# Editing an antibody Fv against a Euplotes harpa AP2/ERF domain-containing protein

A lysine on one helix stood out at the binding site of the target, an AP2/ERF domain-containing protein from Euplotes harpa. The starting antibody met it with a salt bridge, a backbone hydrogen bond and nonpolar packing.

Target, possibly a single domain of the protein: MQSGSVSSQGKIIKQRKANKLLRTRNTKNGLEVLEKLLQTCNLSEVVVRRGTKCKSHLQGKPRRSNFIGVSKNGEVWQSLIMIDKKKTYIGSYATEEEAALSYDFFAILLKQFSANTNFDYTAIQVKRMVENYKDNEYELIPSSLLQ

Starting Fv: VH: QVQLQQSGADLVRPGASVKLSCTASGFTVADALIHWVKQRPEQGLEWIGRIFPERGYIKYAPKFQDKATLTADTSSNTAYLQLSSLTSEDTAVYYCGRKSYGISWGQGTTLTVSS VL: DIVMTQSQKLMSTSVGDRVSITCKASQIIGFSLAWYQQKPGQSPKPLIYLMDVRATGVPDRFTGSGSGTDFTLTINNVQSDDLADYFCLQTHQVPWTFGAGTKLELK

That lysine, Lys127, belonged to a helical surface covered mostly by the light chain (VL). The heavy chain (VH) faced an acidic stretch comprising Glu131, Asp135, Glu137 and Glu139. Antibody residues carry a VH or VL label and are numbered sequentially along each chain; unlabelled residues are the target's. All structures and changes in binding came from computational assessment of predicted interfaces, and none was measured. Each mutant was built from and compared with the working design, the best so far.

1. VH Arg55→Lys/VL Phe31→Tyr was predicted to be deleterious. In CDR-H2, VH Lys55 kept the salt bridge to Glu139 but traded packing against Ile141 for contacts with Gly4 and Ser5. In CDR-L1, VL Tyr31 still lay against Glu35, Leu38, Gln39 and Lys127 but lost Val130, and neighbouring hydrogen bonds to Lys127 and Lys134 disappeared. Both edits gave up nonpolar contact, so either could have been responsible.

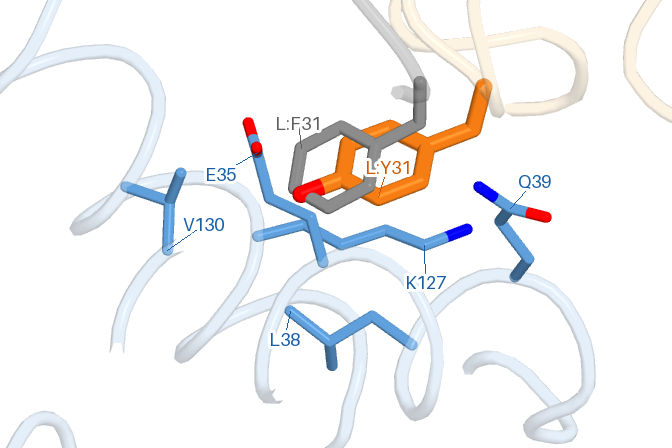
VL Phe31→Tyr beside Glu35, Leu38, Gln39, Lys127 and Val130, with the old side chain gray, the new one orange and target residues blue. In every panel, a dashed line is a polar contact in that particular model; the description keeps to bonds found in a majority of the models.

2. With VL Leu50→Glu, predicted affinity decreased. The CDR-L2 leucine had rested against Lys127, Arg128 and Glu131. Glutamate kept the backbone hydrogen bond to Lys127 but packed only against Glu131, and the pose shifted. Repulsion between the two carboxylates was a likely cause, whereas leucine could lie along the carbon stems of charged residues regardless of their sign.

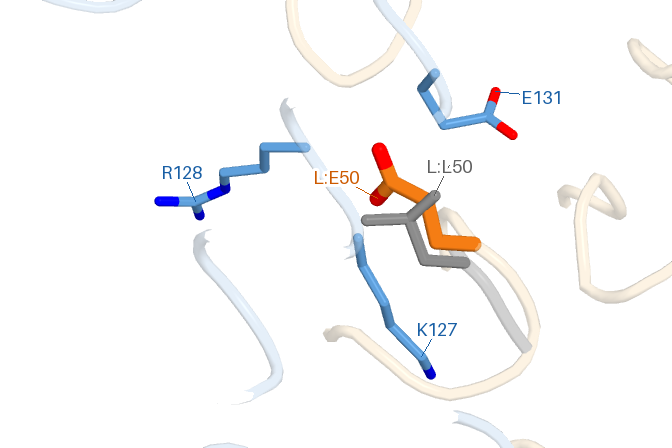
VL Leu50→Glu with Lys127, Arg128 and Glu131.

3. The predicted effect of VH Arg55→Tyr/VH Arg98→Asn was strongly negative. The mutant could not be placed reliably on the target, leaving only the old contacts to reason from. Tyrosine lacked the charge with which VH Arg55 had paired with Glu139. VH Arg98 had made no consistent target contact but may have supported CDR-H3 from its base.

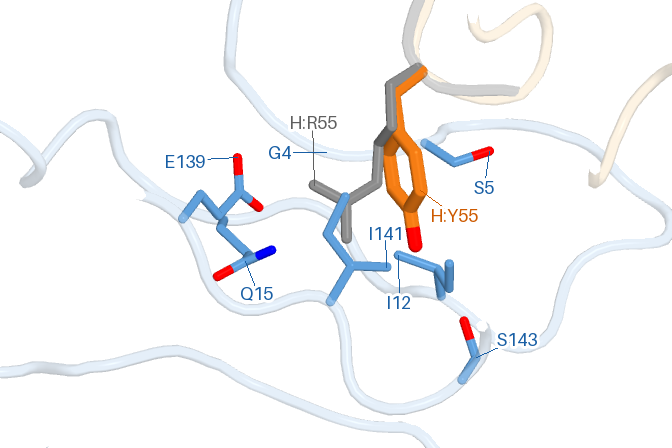
VH Arg55→Tyr, overlaid on the earlier pose, with target residues including Glu139 and Ile141.

4. VH Arg50→Phe/VH Ser100→Asp sharply decreased predicted affinity, and no dependable complex emerged. VH Arg50 in CDR-H2 had formed a salt bridge with Glu137 and a hydrogen bond to the Asp135 backbone, both impossible for a phenyl ring. In CDR-H3, aspartate put a negative charge where serine had grazed Glu131. Either edit plausibly clashed with the chemistry of this acidic stretch.

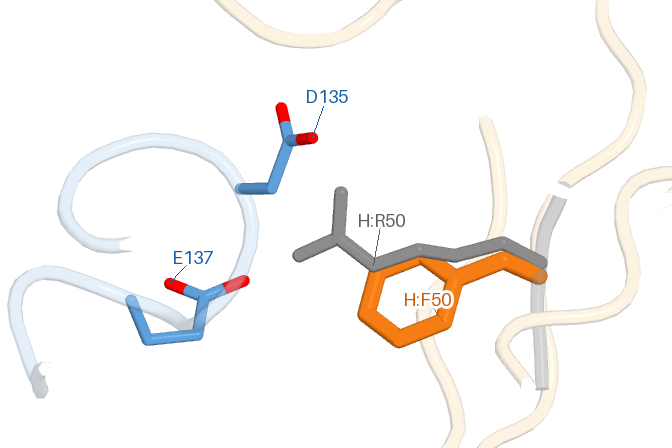
VH Arg50→Phe, superimposed on the earlier pose, near Asp135 and Glu137.

5. For VL Asp52→Ser, the predicted effect was negative. The CDR-L2 aspartate had packed against Leu43 and formed a salt bridge with Lys127. Serine hardly reached the lysine, and the backbone hydrogen bond between VL Leu50 and Lys127 also vanished. This suggested that the charge pair helped seat the loop.

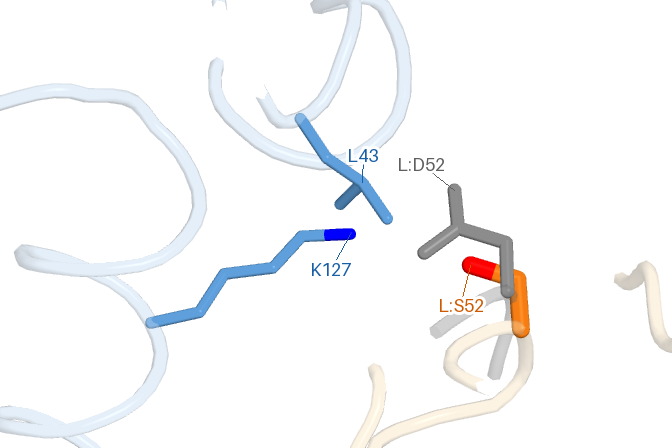
VL Asp52→Ser beside Leu43 and Lys127.

6. VH Lys59→Met/VL Ser32→Gly was predicted to be highly deleterious. Its binding geometry was too uncertain to interpret. Methionine removed a CDR-H2 positive charge at the fringe of Glu137, while glycine removed the CDR-L1 serine that had hydrogen-bonded to Lys134 and may have loosened that loop. The two effects could not be separated.

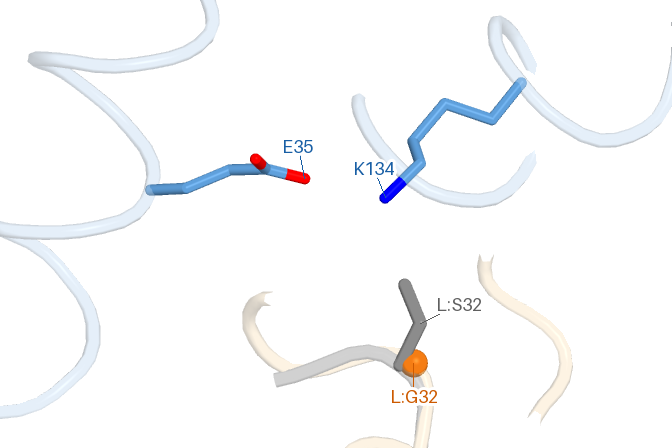
VL Ser32→Gly, placed on the earlier pose, with Glu35 and Lys134.

7. Predicted affinity held about level with VH Ser100→Thr/VL Phe31→Tyr, and the working design stayed. Threonine, like serine, only brushed Glu131. VL Tyr31 again lost Val130, with the same surrounding changes as in mutant 1, including a new salt bridge from VH Arg50 to Asp135. Unless threonine concealed a cost, VH Arg55→Lys was the likelier cause of that earlier decline.

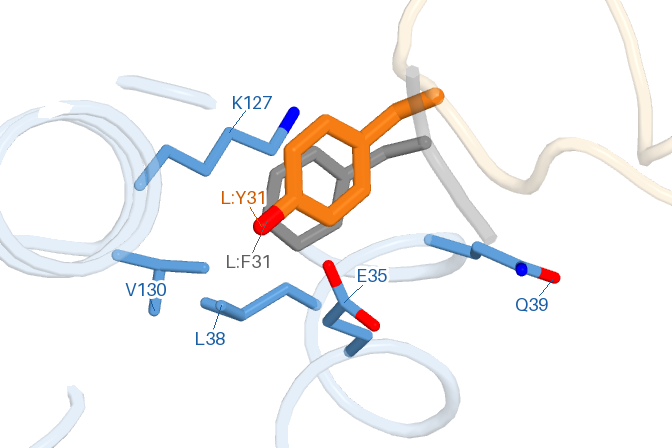
VL Phe31→Tyr among Glu35, Leu38, Gln39, Lys127 and Val130.

8. VH Tyr57→Asp/VL His92→Tyr had a large negative predicted effect, with no trustworthy pose. VH Tyr57 in CDR-H2 had hydrogen-bonded to Glu139, which an aspartate would probably repel. VL His92 in CDR-L3 had packed against and hydrogen-bonded to Lys134, an arrangement the larger tyrosine may have disrupted. Neither edit was tested alone.

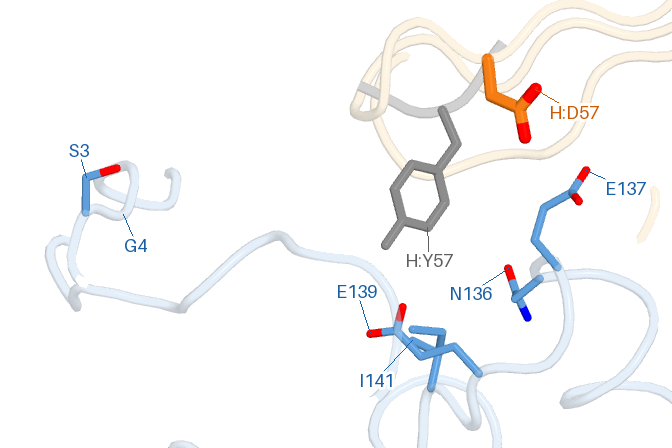
VH Tyr57→Asp with target residues including Asn136, Glu137, Glu139 and Ile141.

9. VH Ala32→Tyr was predicted to be beneficial and entered the working design. Neither side chain at this CDR-H1 position touched the target consistently, although the adjacent VH Leu33 gained packing against Asp135. The ring may have adjusted or steadied the loop, but direct contacts did not explain the gain.

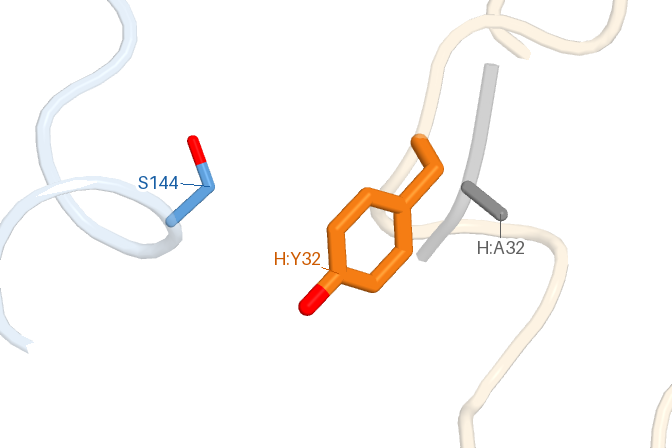
VH Ala32→Tyr shown with Ser144.

10. VL Gly30→Ser was predicted to be neutral and was not kept. In CDR-L1, serine packed against Glu35 and Gln39, which glycine had only skimmed. As the pose shifted, VH Arg50 gained a salt bridge to Asp135 and VH Phe52 met Asn136, while VL Ser32 lost its hydrogen bond to Lys134. These changes may have offset one another.

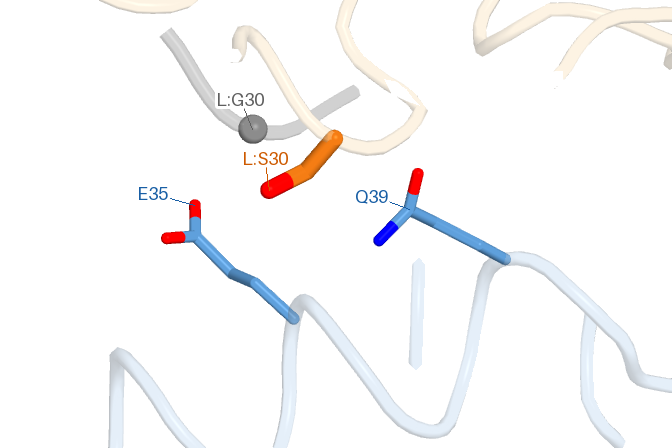
VL Gly30→Ser beside Glu35 and Gln39.

11. With VH Pro53→His/VL Gly30→Tyr, predicted affinity increased, and both edits were carried forward. VL Tyr30 hydrogen-bonded to Glu32 and lay against Glu32, Glu35 and Lys36, its ring covering side-chain stems while its hydroxyl offered a polar partner. Changes elsewhere matched those of the neutral serine mutant, pointing to tyrosine's longer reach as the advantage. However, replacing proline could have altered CDR-H2, even though neither residue at VH position 53 made steady target contact.

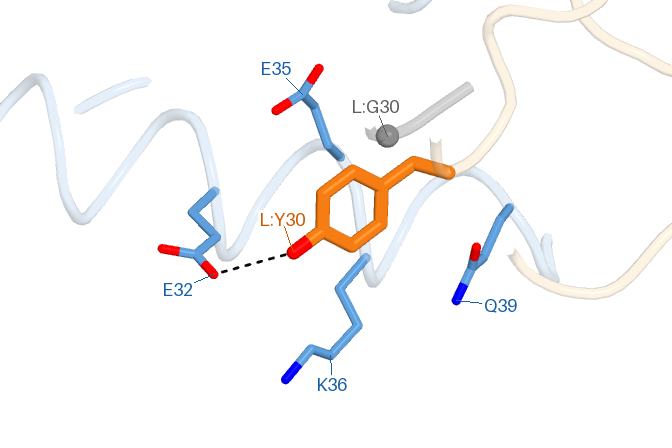
VL Gly30→Tyr with Glu32, Glu35, Lys36 and Gln39.

12. VL Val94→Phe left predicted affinity essentially unchanged and was set aside. Neither residue at this CDR-L3 position engaged the target. Salt bridges from VH Arg50 to Asp135 and from VH Lys59 to Glu137 dropped out, suggesting that these particular pairings contributed little.

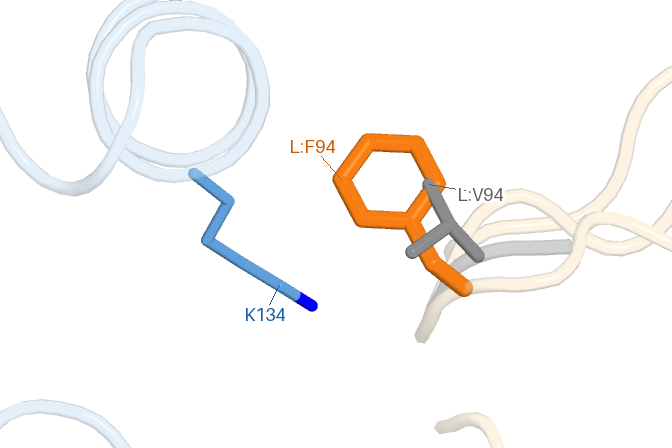
VL Val94→Phe shown with Lys134.

13. The predicted effect of VH Ile58→Leu/VH Ser100→His was neutral, so neither edit was retained. VH position 58, in CDR-H2, remained without steady target contact. Histidine exchanged serine's marginal contact with Glu131 for equally faint ones with Ser144 and Gln147, consistent with a position on the rim of the interface.

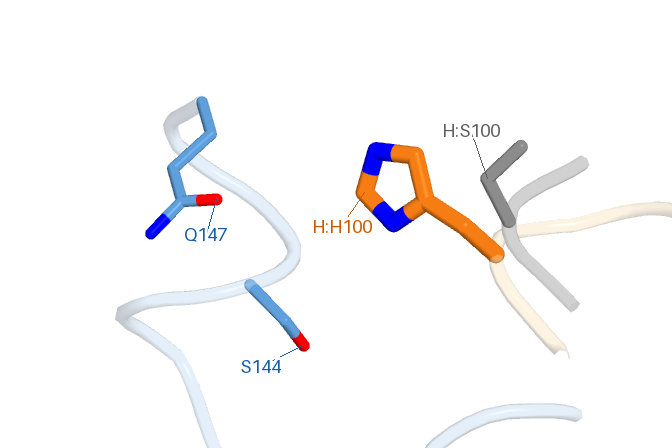
VH Ser100→His near Ser144 and Gln147.

14. VL Ser32→Val caused a steep decrease in predicted affinity, and the complex could not be modelled with confidence. Serine was by now scarcely in contact with Lys134, so loss of that hydrogen bond was an unlikely explanation. The branched, nonpolar valine may have crowded or distorted CDR-L1. Glycine had also fared badly here, though alongside another edit, so small size alone might not have sufficed.

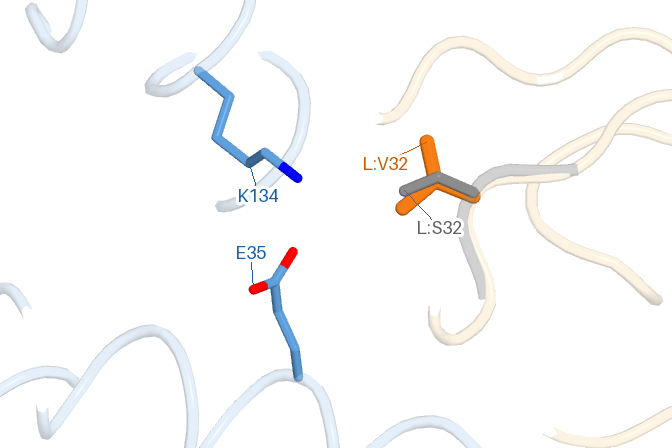
VL Ser32→Val, overlaid on the earlier pose, beside Glu35 and Lys134.

The best design overall carried VH Ala32→Tyr/VH Pro53→His/VL Gly30→Tyr. Its predicted affinity exceeded that of the starting Fv, and its interface was modelled with confidence.

Final Fv: VH: QVQLQQSGADLVRPGASVKLSCTASGFTVADYLIHWVKQRPEQGLEWIGRIFHERGYIKYAPKFQDKATLTADTSSNTAYLQLSSLTSEDTAVYYCGRKSYGISWGQGTTLTVSS VL: DIVMTQSQKLMSTSVGDRVSITCKASQIIYFSLAWYQQKPGQSPKPLIYLMDVRATGVPDRFTGSGSGTDFTLTINNVQSDDLADYFCLQTHQVPWTFGAGTKLELK

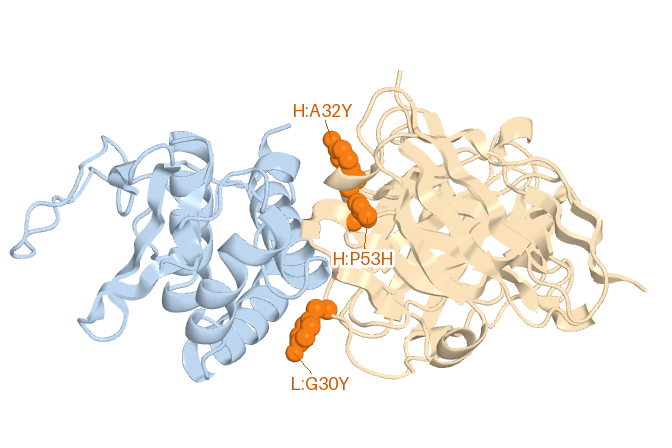
The whole final complex, with the target pale blue, the antibody pale orange and side chains that differ from the start as orange spheres.

On the target's helical surface, the predictions favored aromatic rings at VL positions 30 and 31, a nonpolar leucine at VL 50, and an aspartate at VL 52 to pair with Lys127. Near Lys134, they favored keeping VL Ser32 and VL His92. Along the acidic stretch, they favored positive charges and hydrogen-bond donors: VH Arg50 for Asp135 and Glu137, VH Arg55 and VH Tyr57 for Glu139, and the never-edited VH Lys99 for Glu131 and Asp135. VH Tyr32 appeared to help indirectly. Several of these preferences rested on paired edits, but together the predictions argued against placing acids beside the target's carboxylates, removing the charged partners of Lys127 or the acidic stretch, and putting a branched nonpolar side chain at VL 32.